# Nanobody recognition of an aryl-sulfate sulfotransferase

The target is an aryl-sulfate sulfotransferase from Alphaproteobacteria.

Target sequence: MKSPVVKRSIVIAGHKTSVSLEDAFWKALKEIAAARHVTLSDLVSTIDSERRHGNLSSAIRLFVLEHYRTGGAPASSSSGPEATERSPQSALRAS

Starting nanobody (VHH), numbered sequentially along the chain: QVQLQESGGGLVQPGGSLRLSCAASGFTFSKKTMNWVRQAPEKGLEWVSAIFARSGGTYYKDSVKGRFTVSRDNAKNTLYLQMNSLKPEDAAQYYCAKINKFYPGYIEYRGQGTQVTVSS

All structures and binding changes described here are computational predictions, not experimental observations.

## CDR2 and the target surface around D42

Seemingly, the R54->G design has a lower predicted affinity than its parent sequence, the starting nanobody. In the binder's CDR2, R54 forms a salt bridge with target D48 and rests against target S49. Glycine offers neither the charge nor the reach, and the model finds no reliable pose for it. In this setting the arginine appears to help hold the loop, and it is retained.

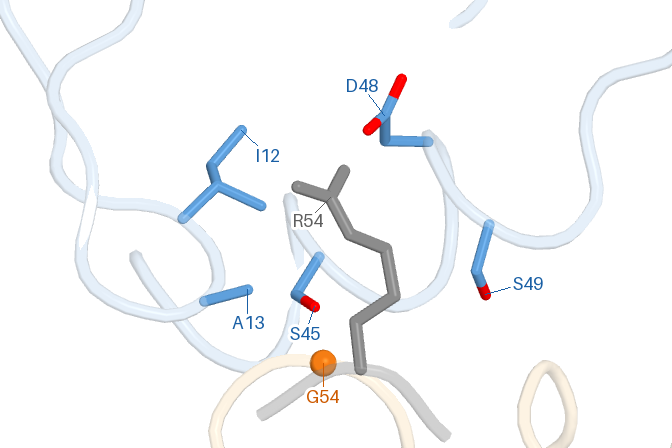
R54->G near target S45, D48 and S49, with the old side chain in gray, the new residue in orange and target residues in blue. Only one of the repeated predictions is pictured each time, with dashes for its possible hydrogen bonds; the text counts only contacts that most of the models share.

Y59->V is predicted to strongly disfavor complex formation. This CDR2 tyrosine lies against target V38 and D42, and hydrogen-bonds to D42 and the backbone of target T39. The valine design cannot be placed with confidence. A short aliphatic group presumably cannot replace a ring that both covers the surface and delivers a hydroxyl, so Y59 stays.

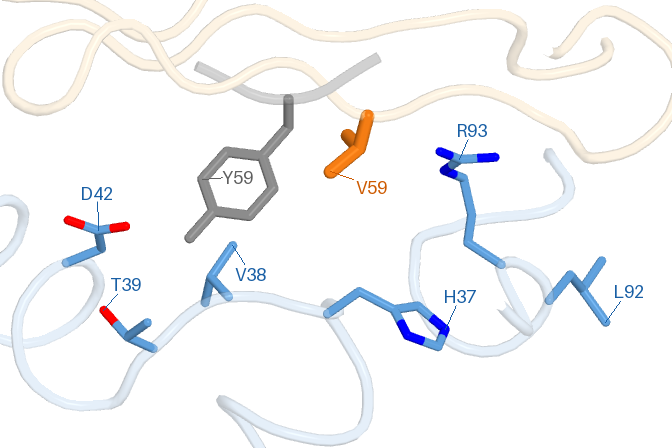
Y59->V beside target V38, T39, D42 and L92.

## CDR3 and the target's C-terminal region

Our model estimates that I99->Q greatly diminishes binding. Binder I99, in CDR3, has no persistent contact with the target, and the glutamine design has no dependable pose, so contacts do not explain the loss. The hydrophobic side chain may support the loop's own shape. The mutation is dropped.

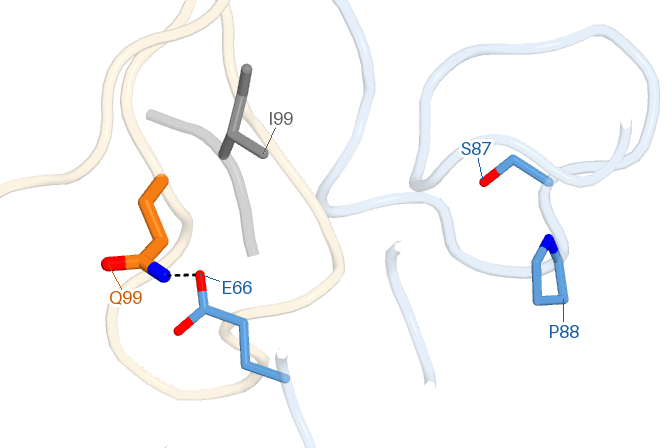
I99->Q with target E66, S87 and P88.

With Y103->N introduced, the binder's predicted affinity rises. The CDR3 tyrosine touches target T70 and G72, whereas asparagine keeps only the contact with G72. The binder also repositions: its framework V37 meets target L92, and its F102 backbone gains a hydrogen bond to target H67. The smaller residue may let the rest of the binder seat better. This design becomes the parent sequence.

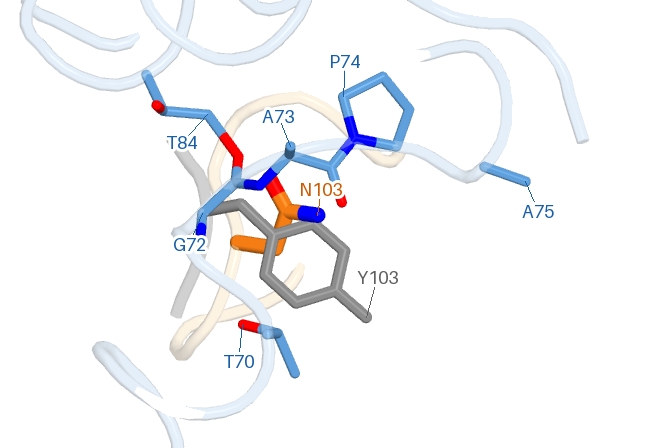
Y103->N near target T70, G72, A73 and P74.

Relative to the new parent sequence, I107->W sharply weakens the modelled association. In CDR3, I107 lies against target R93, while its backbone hydrogen-bonds to the backbone of R93 and to target S95. No reliable pose emerges with tryptophan, whose bulky indole may prevent such a close approach of the chains. I107 is kept.

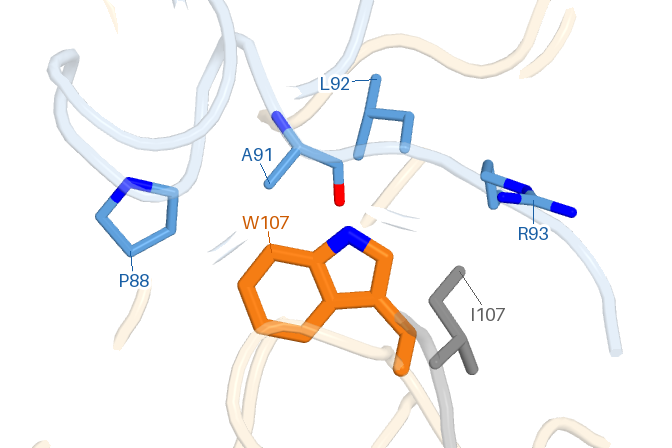
I107->W laid onto the parent sequence's pose, with target A91, L92 and R93.

## Side chains across CDR2 and CDR3

Predicted affinity for F52->Y + N103->H is compromised. In CDR2, tyrosine touches target V38, D42 and T46, just as phenylalanine does. In CDR3, histidine trades asparagine's contact with target G72 for packing and a hydrogen bond with target T70, and the pose moves. These contacts do not explain the decline, and neither mutation can be blamed alone. Both are set aside.

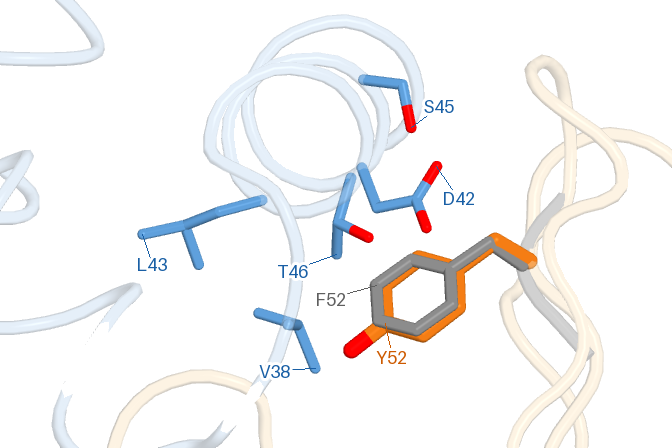
F52->Y against target V38, D42 and T46.

The I99->Y + Y106->R design seems, by prediction, to have much lower affinity than the parent sequence. Both original CDR3 residues are peripheral: I99 grazes target A91, and Y106 grazes target A91 and R93. The variant has no trustworthy pose. Its outcome fits a need for isoleucine at binder position 99, as I99->Q suggests, but the effects are not separated here. Neither mutation is kept.

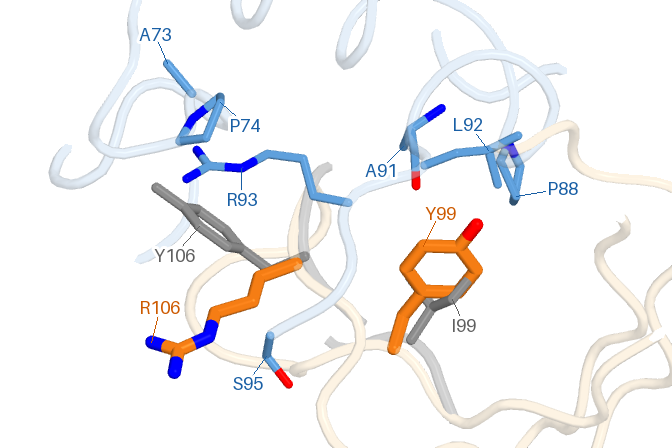
I99->Y + Y106->R laid onto the parent sequence's pose, with target P88, A91, L92 and R93.

In the model, F102->I + Y106->W heavily disfavors complex formation. Binder F102 sets its ring against target F63 and E66, and its backbone hydrogen-bonds to target R36 and H67; binder Y106 only brushes the surface. The variant cannot be placed reliably. Loss of aromatic packing is a plausible cause, though the larger tryptophan could also contribute. The parent sequence stands.

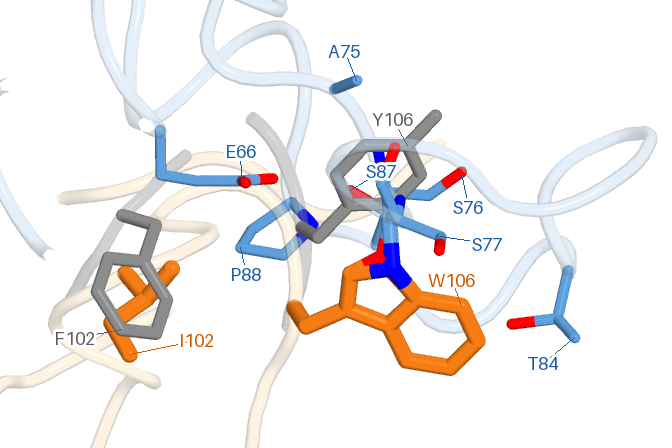
F102->I + Y106->W with target E66, T84, S87 and P88.

Our model estimates that G57->A + Y106->L boosts binding. At CDR2 position 57, alanine makes as little contact with target D42 as glycine does. In CDR3, leucine settles against target R93, which tyrosine only skims, while binder F52 loses its contact with target T46. Leucine may suit the aliphatic stem of the arginine, and alanine may stiffen CDR2, but their contributions cannot be separated. Both enter the parent sequence.

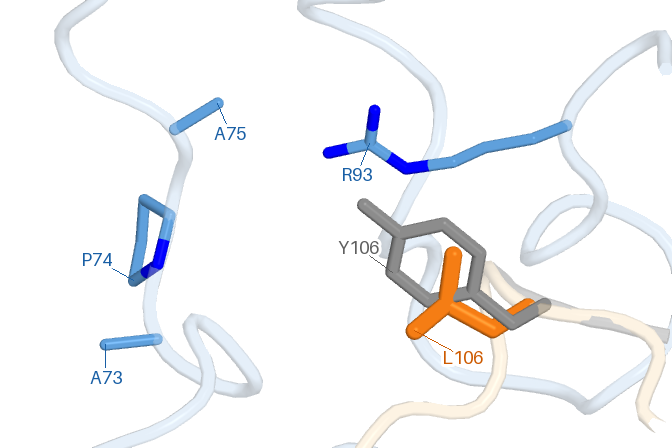
Y106->L near target A73, P74, A75 and R93.

## CDR2 against the target helix

With F52->I introduced, computed affinity rises. Phenylalanine contacts target V38 and D42, and isoleucine only D42, but the pose adjusts and other residues engage. The backbones of binder T33 and A53 gain hydrogen bonds to target E50 and S45, respectively, and binder S55 meets target A13. A compact, branched side chain apparently lets CDR1 and CDR2 draw closer to the helix. I52 is carried forward.

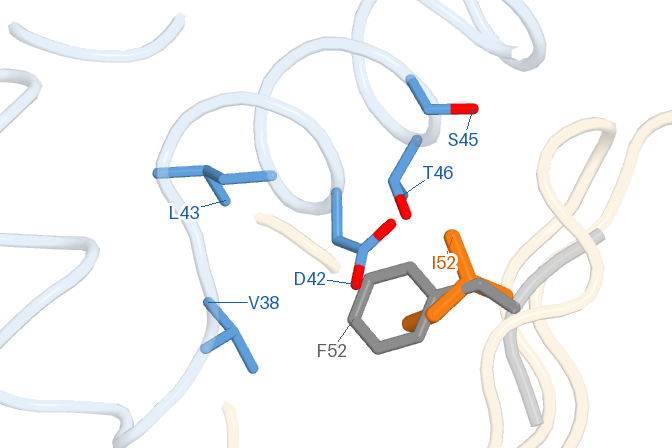
F52->I facing target V38, D42, S45 and T46.

Relative to this parent sequence, I52->M greatly weakens the predicted association. Methionine still touches target D42, but the binder moves, losing the backbone hydrogen bonds from its T33 and A53 and the contact between its S55 and target A13. Hydrophobicity alone thus seems insufficient: methionine, like phenylalanine, may extend too far to allow close seating. Isoleucine stays.

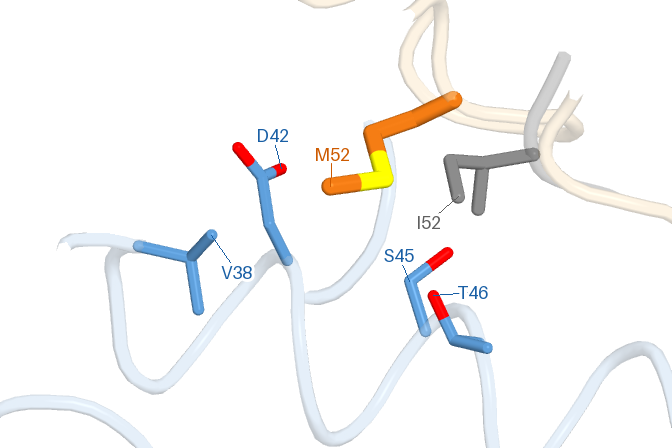
I52->M beside target V38, D42, S45 and T46.

Predicted affinity for R54->G, now made in the parent sequence carrying I52, is improved. The arginine's salt bridge to target D48 and its packing against target S49 give way to glancing contacts with target A13, S45 and S49, and the pose changes. These light contacts do not account for the gain. Because the same mutation is unfavorable in the starting nanobody, its effect evidently depends on the intervening changes; perhaps glycine's flexibility helps only once the loop is otherwise anchored. G54 joins the parent sequence.

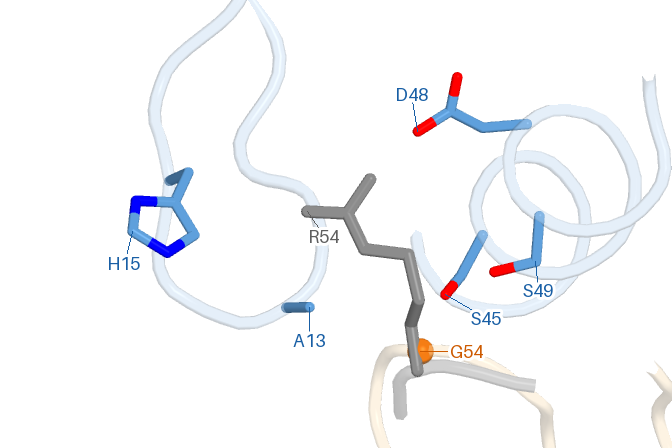
R54->G with target A13, S45, D48 and S49.

## Within the CDR3 and CDR2 loops

Seemingly, the L106->R design has about the same predicted affinity as the parent sequence. In the current pose, binder L106 no longer holds a steady contact with the target, and arginine finds none either, although the binder shifts. A position that no longer engages the target plausibly tolerates either chemistry. Leucine is retained.

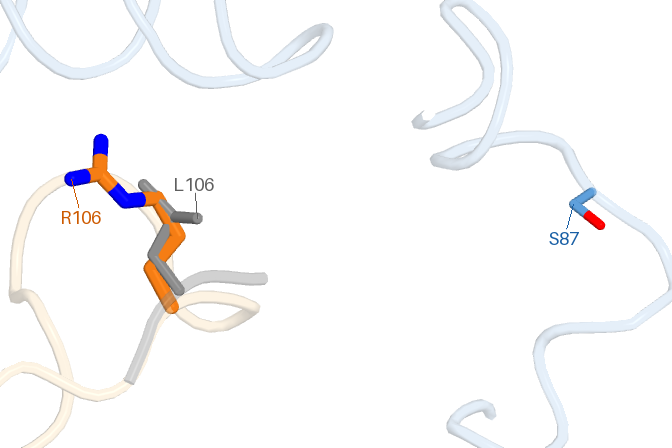
L106->R near target S87.

P104->E is expected to leave complex formation essentially unaffected. The CDR3 proline rests on target R36 and hydrogen-bonds through its backbone to target S87. Glutamate lacks that bond but keeps the packing, adds a salt bridge with R36 and touches target Q89 and L92; as the pose moves, binder L45 meets target P88. The cost of desolvating a charge and loosening the loop may offset these additions. Proline stays.

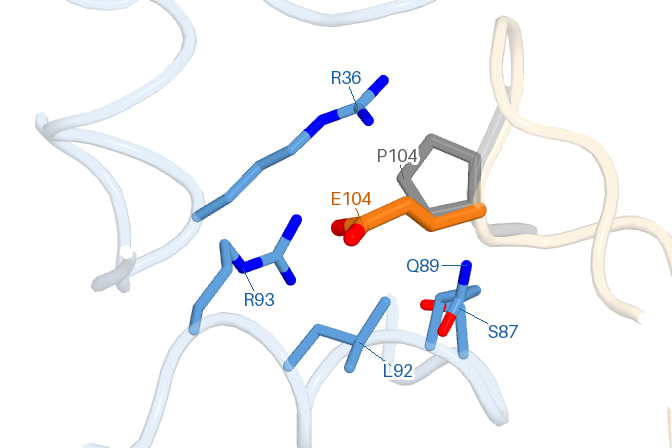
P104->E with target R36, S87, Q89 and L92.

Our model estimates that S55->N severely diminishes binding. In CDR2, S55 fits against target A13, hydrogen-bonds to target D42 and uses its backbone to bond with target S45. The asparagine design yields no dependable pose. Although also polar, the amide is probably too large to reproduce the hydroxyl's geometry, and serine is kept.

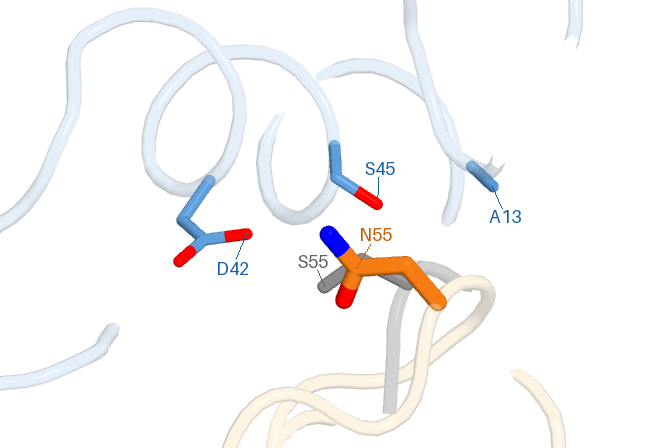
S55->N laid onto the parent sequence's pose, with target A13, D42 and S45.

With P104->Y introduced, predicted affinity falls steeply. Tyrosine still lies against target R36, but the backbone hydrogen bond to target S87 disappears and the binder moves. Glutamate gives up the same bond with little net effect, which suggests that its salt bridge and added packing compensate where an aromatic ring cannot. The mutation is not carried forward.

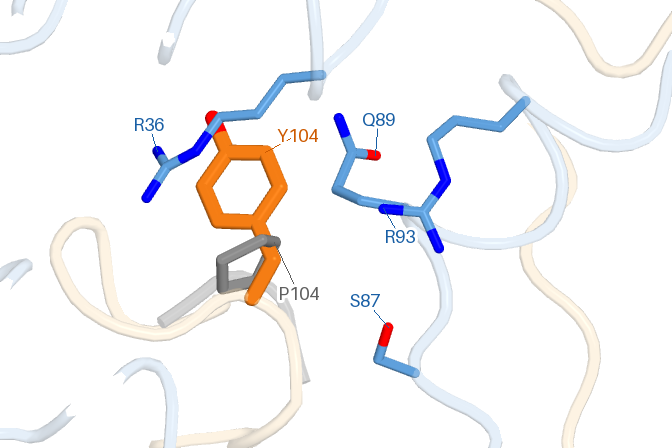
P104->Y near target R36, S87, Q89 and R93.

Relative to the parent sequence, G105->A does not appreciably alter the modelled association. This CDR3 glycine just grazes target S87. Alanine forms backbone-to-backbone hydrogen bonds with target R86 and S87, and binder P104 also bonds to the S87 backbone. The added bonds bring no evident benefit, perhaps because ordering a flexible target loop carries its own cost. Glycine is retained.

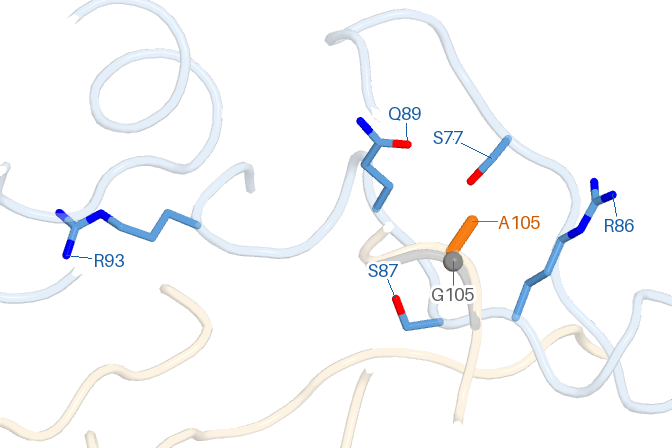
G105->A alongside target R86, S87 and Q89.

## The assembled interface

The best design carries F52->I + R54->G + G57->A + Y103->N + Y106->L. It is predicted to bind far better than the starting nanobody, and its interface is modelled with confidence.

Final sequence: QVQLQESGGGLVQPGGSLRLSCAASGFTFSKKTMNWVRQAPEKGLEWVSAIIAGSGATYYKDSVKGRFTVSRDNAKNTLYLQMNSLKPEDAAQYYCAKINKFNPGLIEYRGQGTQVTVSS

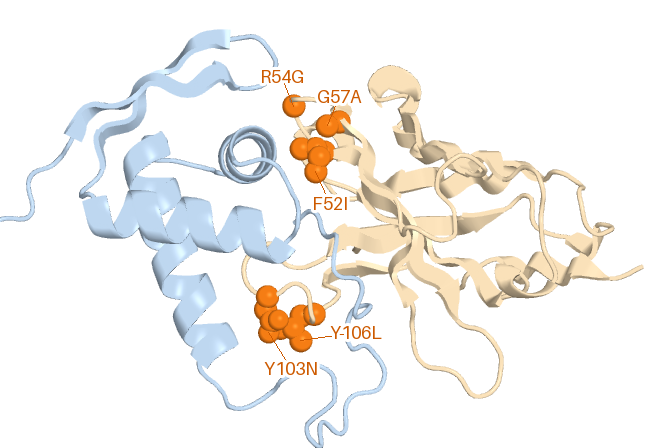
The whole final complex, with the target in pale blue, the binder in pale orange and the side chains that differ from the start as orange spheres.

The predictions favor a binder that sits close to the target's helical surface from D42 to E50. Target D42 takes hydrogen bonds from a small hydroxyl at binder S55 and from binder Y59, which also covers target V38 and bonds to the backbone of target T39. Binder T33 hydrogen-bonds to target T46, and the positive charges of binder K98 and K101 pair with target E50. Compact, branched isoleucine is preferred at binder position 52, where it accompanies backbone bonding to target S45 and E50. Glycine at binder position 54 is favored with the other retained mutations in place, but not in the starting sequence.

In CDR3, the favored arrangement keeps aromatic F102 against target F63 and E66, a small polar asparagine at 103, and proline or glutamate at 104 against target R36. It also retains isoleucine at 99 and 107, although neither is a main contact in the final complex. Binder position 105 accepts glycine or alanine, and 106 leucine or arginine. In the framework, hydrophobic V37 and W47 meet target P88.

The predictions argue against methionine at binder position 52, asparagine at 55, valine at 59, glutamine at 99, and large aromatic side chains at 104 or 107. Added contacts with the target's C-terminal loop do not by themselves raise computed affinity; the model appears to favor side chains that let the whole binding surface settle against the target's helices.